# Recognition of YciE by a helical minibinder

A tryptophan lies among aliphatic and charged side chains on the helical surface of YciE, a ferritin-like metal-binding protein from the Terrabacteria group. This surface was the target of a 71-residue minibinder. Every structure and outcome described here was computed by structure prediction, and no binding was measured.

Target sequence: MFLAHYLGLLHRSERELAGALRDVAADHRDEADVFHICRRLAERCDDHVGRLAPFVERYAEDAPDEPRRLHSALFDGTRAGGLGLLRDLHDLYLMAAECDVTWTLIGQAAQGARDEKPAGVVARCETETAIQLLWLRTRMKQAAPRALVVAT

Starting binder: SERKAIQMGNYAILQFGLDGVKEPPGLTKEEKKIIEKGLRISLKEYKSDPAFEKEEINAVKKALKKIRSQM

Modelled complex:
């Protein structure tokens, strides 16, 4: 069942996003909101991973390998300075967007399979992922003028 | 500083938006004042700049109402 692949994809995507959020927090301590918020968001990703684990195990019968391409190129370390912050936020946004799309697809698949056990998990985690995306988008808007115009 | 106030406001917007916490843990009276100031500054900026969407403005308004109720 291809649902097992998407559960594995999302589980890995959430783990990798949590790690990237922590790395961005650690390397941008001079931005107090980024430092604290990325750590908070990483905790939410950890919660999502924990909530996913039972369903990953439940559908694991045909889950040989997790998808190879999930985040191989999006986040390869942080950058310093104002442009580095903008680029790191951009990478986080793309990673969170992949999580968001995958949550949506799993939600539709669960509905089609008439399996309502994950419905509450999907609803909660998708709502939190949408909040992450909104914050990242807003924060990039705040950072962009200085990074792209002033820093030339 | 205005920058620090805005950043504290950004944190409050996220914290209240996640709705898993009805009251932020352990905010001092001074921290609440700084957050309220930052949210006021952000609200003015977001309302005047078309790059900021209604959802973003509403998040600031919600956070501002909530922090003021705790002051």
């Amino acid at each position: 069942m291809f649902l097992a692949h998407y559960l594995g994809l999302l589980h890995r995507s959430e783990r990798e996003l949590a790690g990237a959020l922590r790395d961005v927090a650690a390397d941008h301590r001079d931005e107090a909101d980024v430092f604290h918020i990325c750590r908070r968001l990483a905790e939410r990703c950890d919660d999502h991973v924990g909530r996913l684990a039972p369903f990953v195990e439940r559908y694991a019968e045909d889950a040989p390998d997790e998808p190879r391409r999930l985040h191989s190129a999006l986040f390869d370390g942080t950058r310093a300075g104002g442009l580095g912050l903008l680029r790191d936020l951009h990478d986080l946004y793309l990673m969170a967007a992949e999580c968001d799309v995958t949550w949506t697809l799993i939600g539709q698949a669960a509905q089609g399979a008439r399996d309502e056990k994950p419905a509450g998990v999907v609803a909660r985690c998708e709502t939190e992922t949408a909040i992450q995306l909104l914050w990242l988008r807003t924060r990039m808007k705040q950072a962009a003028p200085r990074a792209l115009v002033v820093a030339t | 500083s205005e920058r620090k106030a805005i950043q504290m406001g950004n944190y409050a917007i996220l914290q209240f938006g996640l709705d898993g916490v009805k009251e932020p843990p352990g905010l001092t009276k001074e921290e609440k004042k700084i957050i309220e100031k930052g949210l006021r500054i952000s609200l003015k900026e977001y309302k005047s700049d078309p790059a900021f969407e209604k959802e973003e403005i509403n998040a600031v308004k919600k956070a501002l109402k909530k922090i003021r109720s705790q002051m």

In the starting model, the binder's first helix ran from the target's acidic Glu31 and Asp33 to a hydrophobic patch around Ile37, Leu41, Ile131 and Trp135. Its second and third helices, with the loop between them, met the target between Leu134 and Gln142. Each design was made from, and compared with, the best sequence so far, called the parent sequence.

## 1. Ile6→Gln, Gln7→Tyr and Glu53→Trp

Under Ile6→Gln, Gln7→Tyr and Glu53→Trp, the predicted affinity moved sharply downward. In the parent sequence, Gln7 hydrogen-bonded to target Glu31, the loop residue Glu53 paired with target Arg137, and Ile6 had no lasting contact. The variant could not be placed reliably on the target, so the cause remained unresolved.

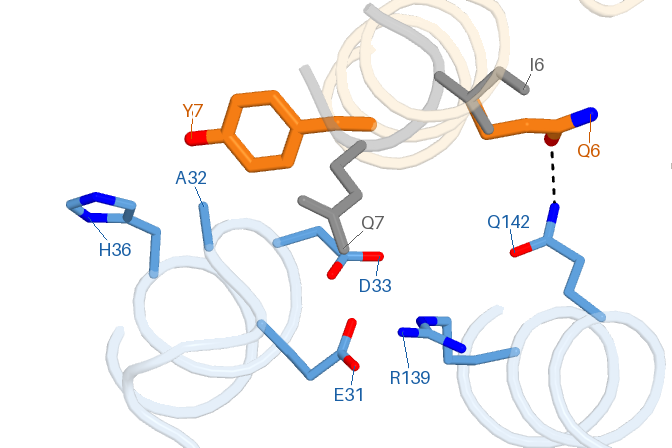
Gln7→Tyr and Ile6→Gln near target Glu31, Asp33 and His36, with old side chains gray, new ones orange and target residues blue. Throughout, dashed lines are the polar contacts of just the one model drawn; the text goes by what most predictions agree on, which may be fewer bonds.

## 2. Gln7→Tyr, Leu14→Trp and Glu56→His

Three new rings in the binder, from Gln7→Tyr, Leu14→Trp and Glu56→His, were predicted to weaken binding greatly. Leu14 had rested against target Ile37, Leu41 and Trp135, while Glu56, on the third helix, had bonded to target Thr138 and Lys141. Crowding at the patch or loss of the charge pair may have contributed, but no dependable arrangement emerged to distinguish them.

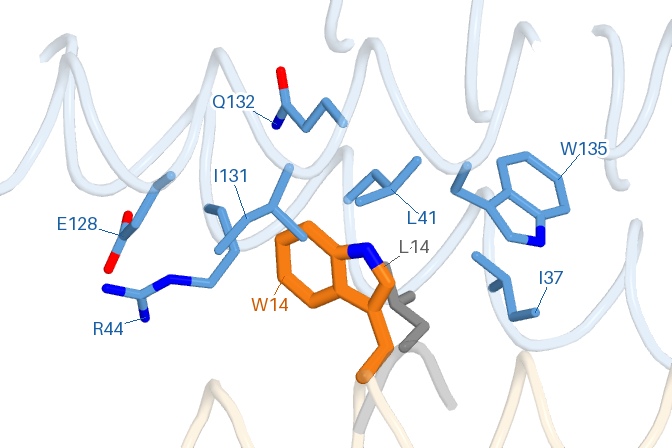
Leu14→Trp among target Ile37, Leu41, Ile131 and Trp135.

## 3. Leu14→Phe, Asp19→Glu and Ala51→Ser

Predicted binding by the Leu14→Phe, Asp19→Glu and Ala51→Ser variant surpassed that of the parent sequence. Phe14 kept the leucine's partners and also reached target Arg40 and Ile131. Glu19, one methylene longer than the unengaged aspartate, formed a salt bridge with target Arg40. Ser51 retained the loop's backbone hydrogen bond to target Lys141.

Fuller packing and the new charge pair were both plausible contributors, although their effects could not be separated. All three mutations were carried forward.

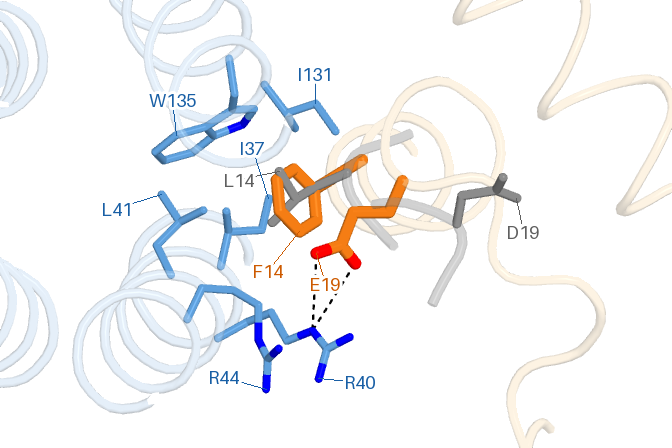
Leu14→Phe and Asp19→Glu with target Ile37, Arg40, Leu41, Ile131 and Trp135.

## 4. Leu18→Phe, Glu53→Asp and Glu56→Asp

With Leu18→Phe, Glu53→Asp and Glu56→Asp, the computed affinity fell. On the first helix, Phe18 lost the leucine's contact with target Ile131. Asp53 switched its salt bridge from target Arg137 to Lys141. Asp56 kept the polar bonds to target Thr138 and Lys141 but no longer lay against them, suggesting that preserving charge did not make up for poorer packing.

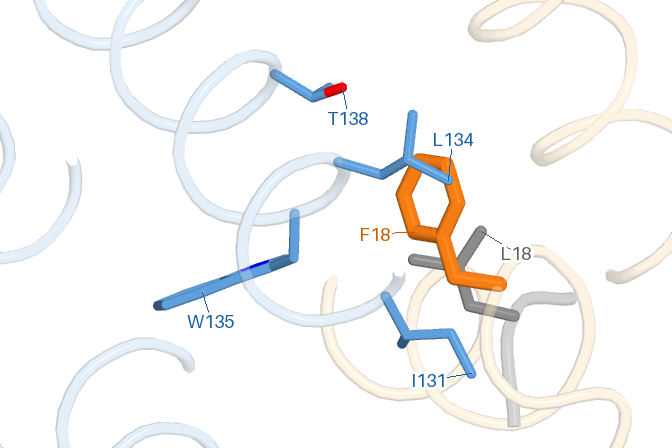
Leu18→Phe beside target Ile131, Leu134, Trp135 and Thr138.

## 5. Gln15→Met

A single mutation in the binder's first helix, Gln15→Met, strengthened predicted binding. Gln15 had no persistent partner in the parent sequence, whereas methionine lay against target Arg40. Binder Glu19 also gained a salt bridge to target Arg44, while binder Tyr11 lost contact with target Ile37.

Arginine offers a hydrocarbon stem as well as a charge, and a flexible nonpolar side chain probably suited that surface. Met15 joined the parent sequence.

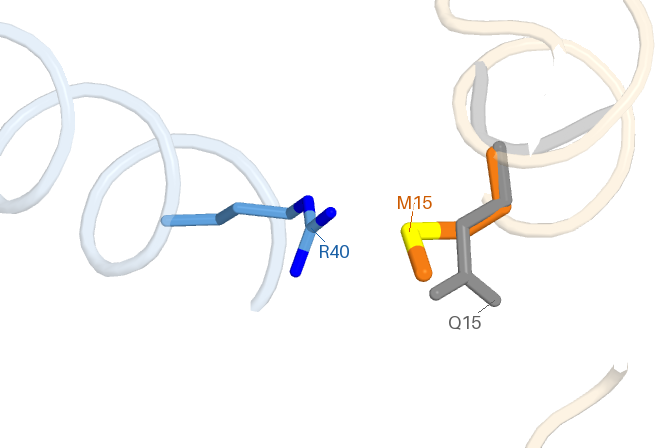
Gln15→Met beside target Arg40.

## 6. Gly9→Ala, Phe14→Trp and Met15→Asp

Modelled binding by the Gly9→Ala, Phe14→Trp and Met15→Asp variant trailed far behind that of the parent sequence. Binder position 9 stayed out of contact, and Trp14 occupied the patch without touching target Arg40. Asp15 replaced methionine's packing against that arginine with a salt bridge, while binder Glu19 lost its bridge to target Arg44. The new charge pair apparently could not offset the disturbance around it, though no single mutation could be blamed.

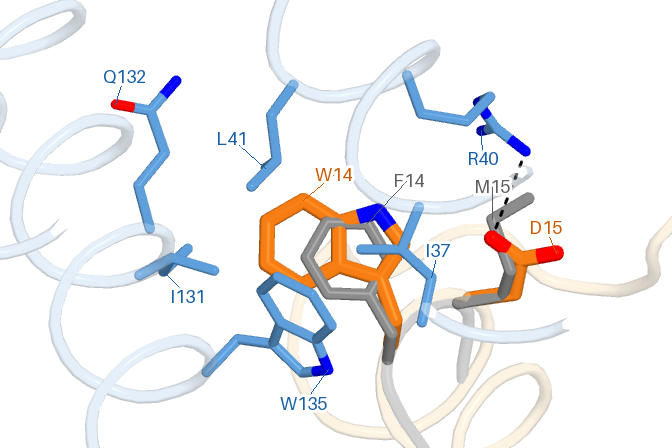
Phe14→Trp and Met15→Asp with target Ile37, Arg40, Leu41 and Trp135.

## 7. Tyr11→Arg, Phe52→Leu and Glu56→Arg

Under Tyr11→Arg, Phe52→Leu and Glu56→Arg, the expected affinity dropped steeply. Tyr11 had leaned on target His36, and both Phe52 and Glu56 had engaged target Lys141. Arginine at position 56 could have turned attraction to that lysine into repulsion, but the modelled complex was too uncertain to show this.

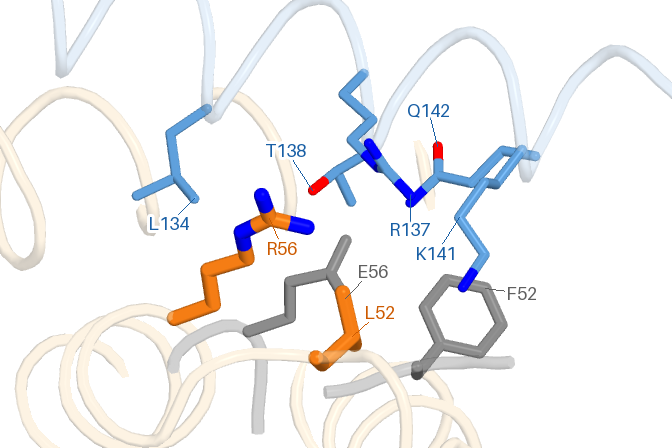
Glu56→Arg and Phe52→Leu near target Arg137, Thr138 and Lys141.

## 8. Arg3→Glu, Phe14→Arg and Glu56→Gln

The charge-altering mutations Arg3→Glu, Phe14→Arg and Glu56→Gln greatly weakened predicted binding. They removed the charges that had paired binder Arg3 with target Glu31 and binder Glu56 with target Lys141, and put a cation where phenylalanine had met the hydrophobic patch. Any of these might have been costly, and no trustworthy bound geometry was obtained.

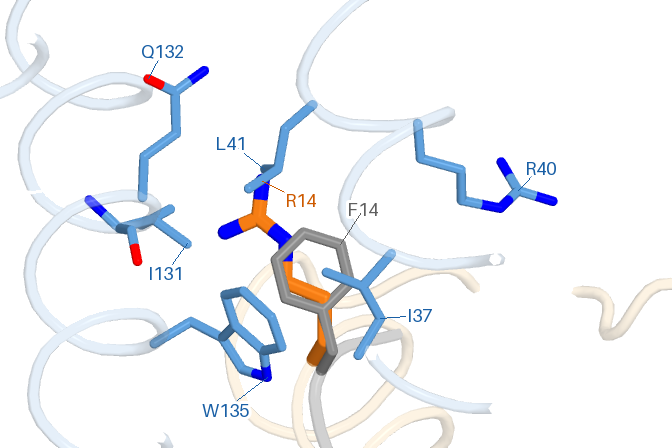
Phe14→Arg among target Ile37, Arg40, Leu41 and Trp135.

## 9. Glu53→Asp

Predicted binding by the Glu53→Asp variant resembled that of the parent sequence. By this stage Glu53 only grazed target Lys141, and the shorter aspartate had no regular partner. This loop side chain seemed to contribute little, and the glutamate was retained.

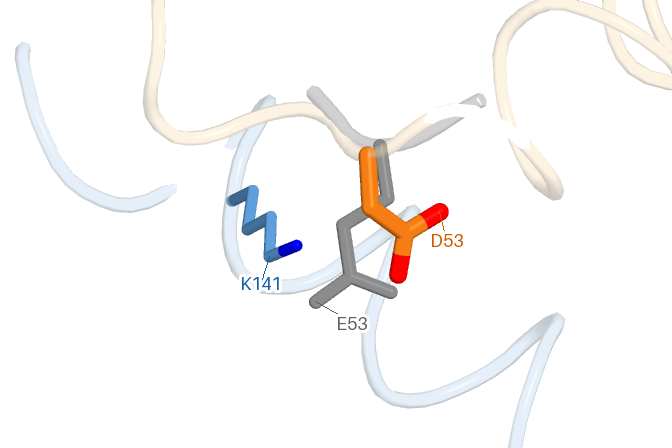
Glu53→Asp near target Lys141.

## 10. Lys47→Glu

Under Lys47→Glu, the computed affinity hardly moved. Neither residue at this second-helix position engaged the target, which probably explained why even a charge reversal was tolerated. The mutation was not kept.

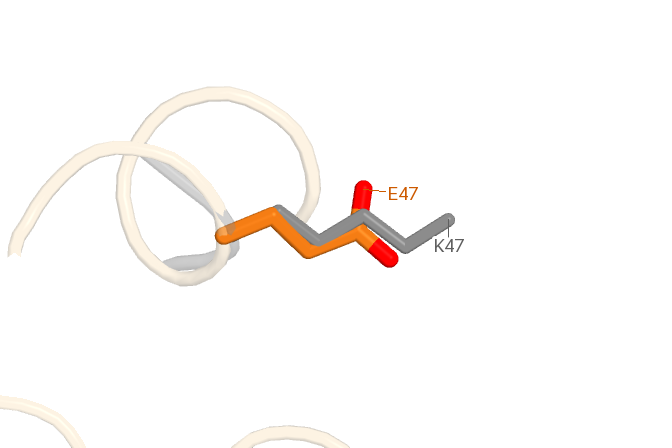
Lys47→Glu, with no target residue near enough to be drawn.

## 11. Asn10→Arg, Glu19→Met and Glu55→Ile

Together, Asn10→Arg, Glu19→Met and Glu55→Ile left predicted binding much as it was. Arg10 still touched target Asp33 and hydrogen-bonded to Gln142, but lost the hydrogen bond to Asp33 and approached the like charge of target Arg139. Met19 gave up the salt bridges to target Arg40 and Arg44 while lying against Arg44 and Ile131. On the third helix, Ile55 settled onto target Leu134, which the glutamate had only skimmed. Gains and losses may have cancelled, and the parent sequence stood.

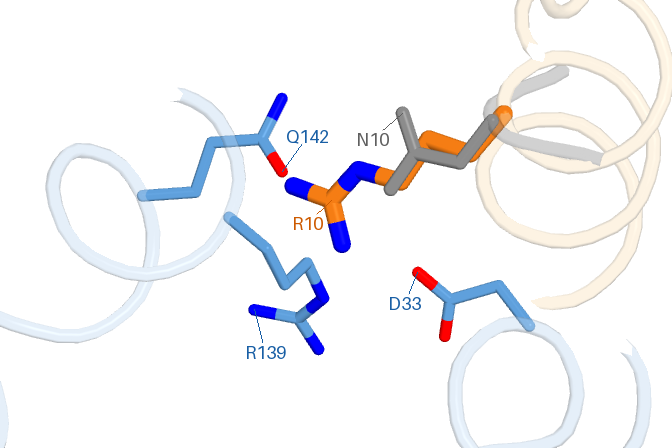
Asn10→Arg with target Asp33, Arg139 and Gln142.

## 12. Asn10→Gly

Computed binding by the Asn10→Gly variant fell short of that of the parent sequence. Asparagine had linked target Asp33 and Gln142 through hydrogen bonds, whereas glycine merely brushed target Ile37. Since arginine had also reached both partners, the position seemed to need a side chain able to span them. Glycine may also have loosened the helix.

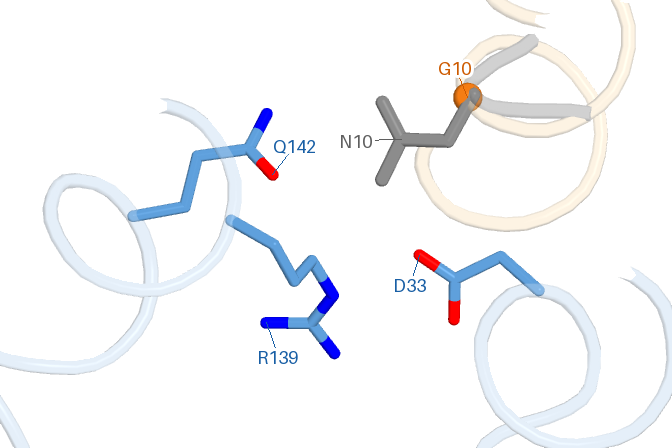
Asn10→Gly near target Asp33, Arg139 and Gln142.

## 13. Arg3→Lys

With Arg3→Lys, the predicted affinity stayed about level. Lysine preserved the salt bridge from the start of the first helix to target Glu31, suggesting that either cation could serve this acidic loop. Arg3 remained in the parent sequence.

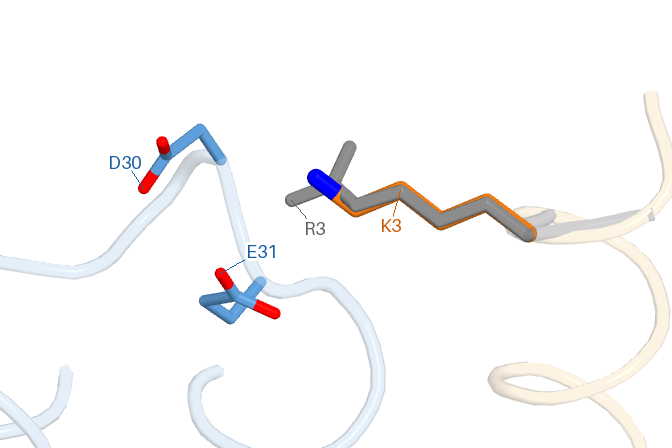
Arg3→Lys beside target Asp30 and Glu31.

## 14. Gln7→Ala, Thr28→Ser and Ala63→Leu

The scattered binder mutations Gln7→Ala, Thr28→Ser and Ala63→Leu weakened modelled binding. Ala7 still touched target Asp33 but could not supply glutamine's hydrogen bond to target Glu31. That loss was a plausible cause, although binder positions 28 and 63, both out of contact with the target, might have acted through the fold.

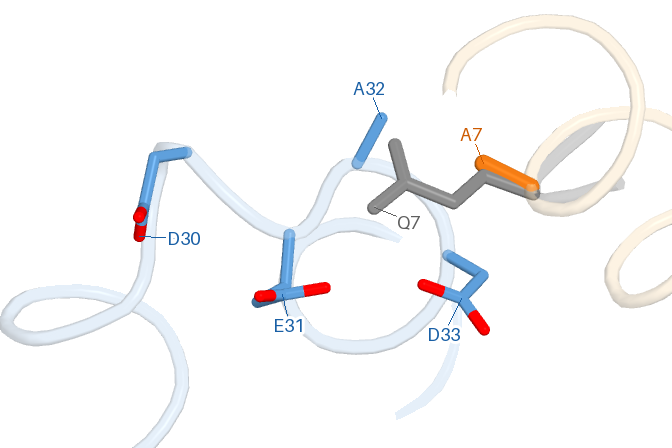
Gln7→Ala with target Asp30, Glu31, Ala32 and Asp33.

## 15. Gln7→Tyr

Predicted binding by the Gln7→Tyr variant was close to that of the parent sequence. Tyrosine kept the hydrogen bond to target Glu31 and spread its packing from target Asp33 to Glu31 and Ala32, without evident benefit. It was not adopted, but its tolerance here suggested that the accompanying mutations had mattered more in designs 1 and 2.

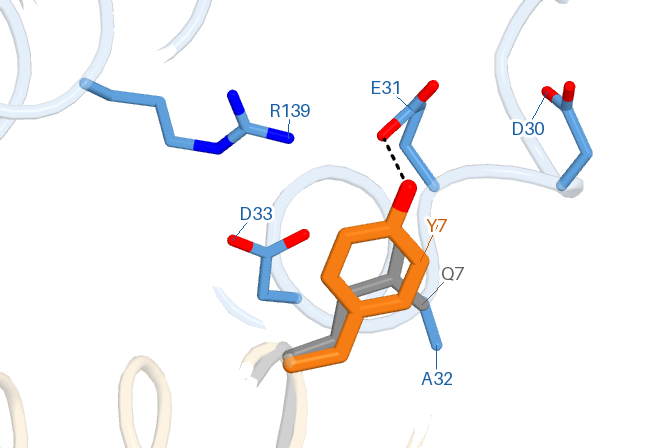
Gln7→Tyr near target Glu31, Ala32 and Asp33.

## 16. Arg3→Gln, Gln7→Phe and Glu19→Gln

Under Arg3→Gln, Gln7→Phe and Glu19→Gln, the expected affinity moved downward. Gln3 lost the salt bridge to target Glu31, and Phe7, lacking tyrosine's hydroxyl, lay against that residue without a hydrogen bond. Gln19 surrendered the bridges to target Arg40 and Arg44. The decline may have reflected the combined loss of polar bonds at both ends of the helix.

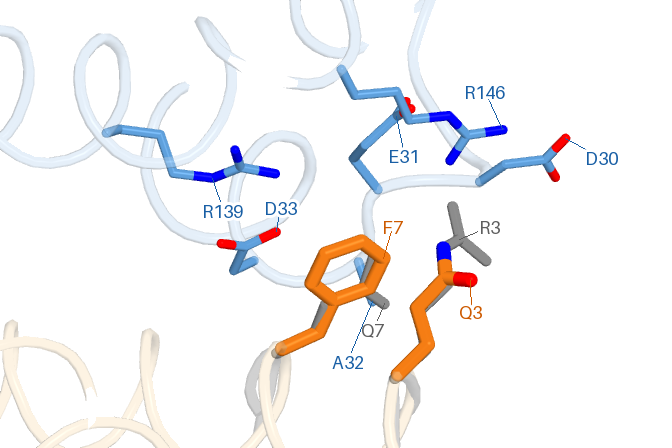
Gln7→Phe and Arg3→Gln near target Asp30, Glu31 and Asp33.

## 17. Gln7→Asn, Phe14→Leu and Glu56→His

Introducing Gln7→Asn, Phe14→Leu and Glu56→His into the binder was predicted to weaken binding severely. Asn7 reproduced the glutamine's contacts, but Leu14 touched only Ile37 of the target patch. His56 kept the hydrogen bond to target Thr138 and lost the salt bridge to Lys141. The contacts thus pointed to positions 14 and 56 without separating them.

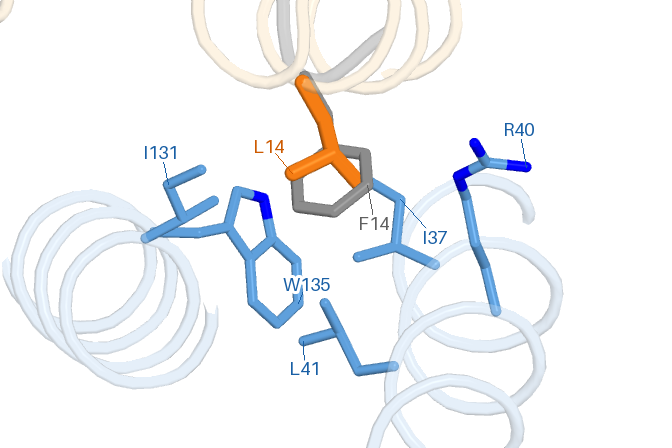
Phe14→Leu among target Ile37, Arg40, Leu41, Ile131 and Trp135.

## 18. Tyr46→Arg

Modelled binding by the Tyr46→Arg variant roughly matched that of the parent sequence. From the second helix, tyrosine had rested on target Thr138 and hydrogen-bonded to Gln142, whereas arginine made only glancing contact with either. These interactions appeared dispensable, although Tyr46 was retained.

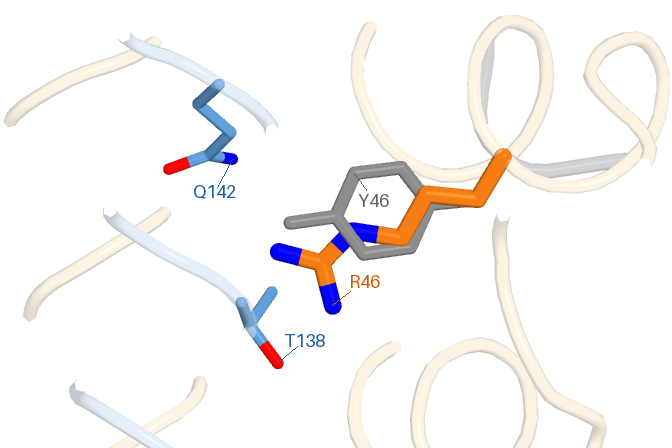
Tyr46→Arg beside target Thr138 and Gln142.

## 19. Phe14→Leu

Under Phe14→Leu alone, the predicted affinity fell sharply. Leucine still met target Ile37 and Leu41 but no longer reached Arg40, Ile131 or Trp135. Binder Leu18 also lost target Trp135, and binder Glu19 lost target Arg40, although binder Val21 gained a contact with target Arg44. This isolated reversal suggested that the phenyl ring both filled the patch and held its neighbours against their partners.

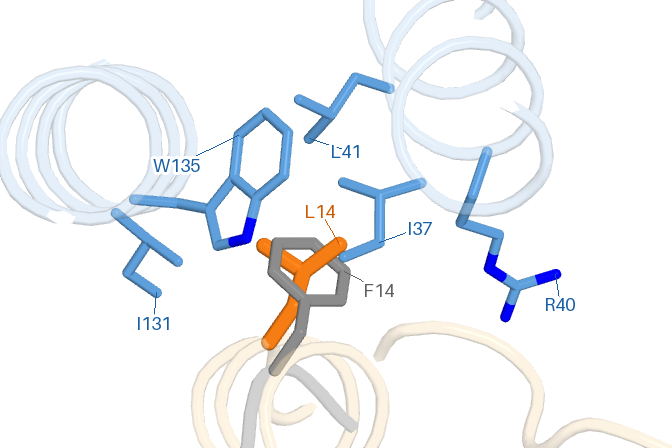
Phe14→Leu with target Ile37, Arg40, Leu41, Ile131 and Trp135.

## What the target wants from a binder

The best sequence was design 5, which carried Leu14→Phe, Gln15→Met, Asp19→Glu and Ala51→Ser. Its interface was modelled with confidence, and its predicted binding far exceeded that of the starting binder.

Final binder: SERKAIQMGNYAIFMFGLEGVKEPPGLTKEEKKIIEKGLRISLKEYKSDPSFEKEEINAVKKALKKIRSQM

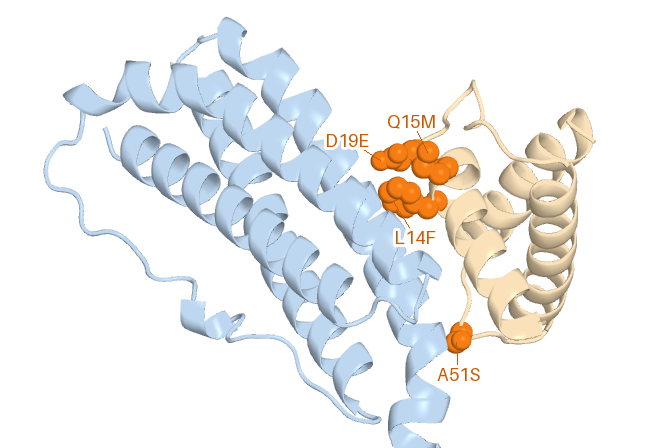
The whole final complex, with the target pale blue, the binder pale orange and side chains that differ from the start as orange spheres.

The predictions favored a first helix centred on phenylalanine at position 14, facing the target patch around Trp135. Leucine there was much poorer, and tryptophan and arginine appeared only in combinations that fared badly. Beside the ring, the preferred binder had Met15 against target Arg40, Leu18 on the patch and Glu19 paired with target Arg40 and Arg44, although methionine at 19 was tolerated in one combination.

Around this core, the models favored a cation at binder position 3 and a hydrogen-bond donor at 7 for target Glu31, and a polar side chain rather than glycine at 10 for target Asp33 and Gln142. Glutamate at binder position 56 suited target Thr138 and Lys141, and every design replacing it fared worse, though it was never changed alone. Binder positions 46, 47 and 53 each tolerated a substitution. On these predictions, the changes to avoid were resizing or charging the central ring and stripping away the polar bonds on either side of it.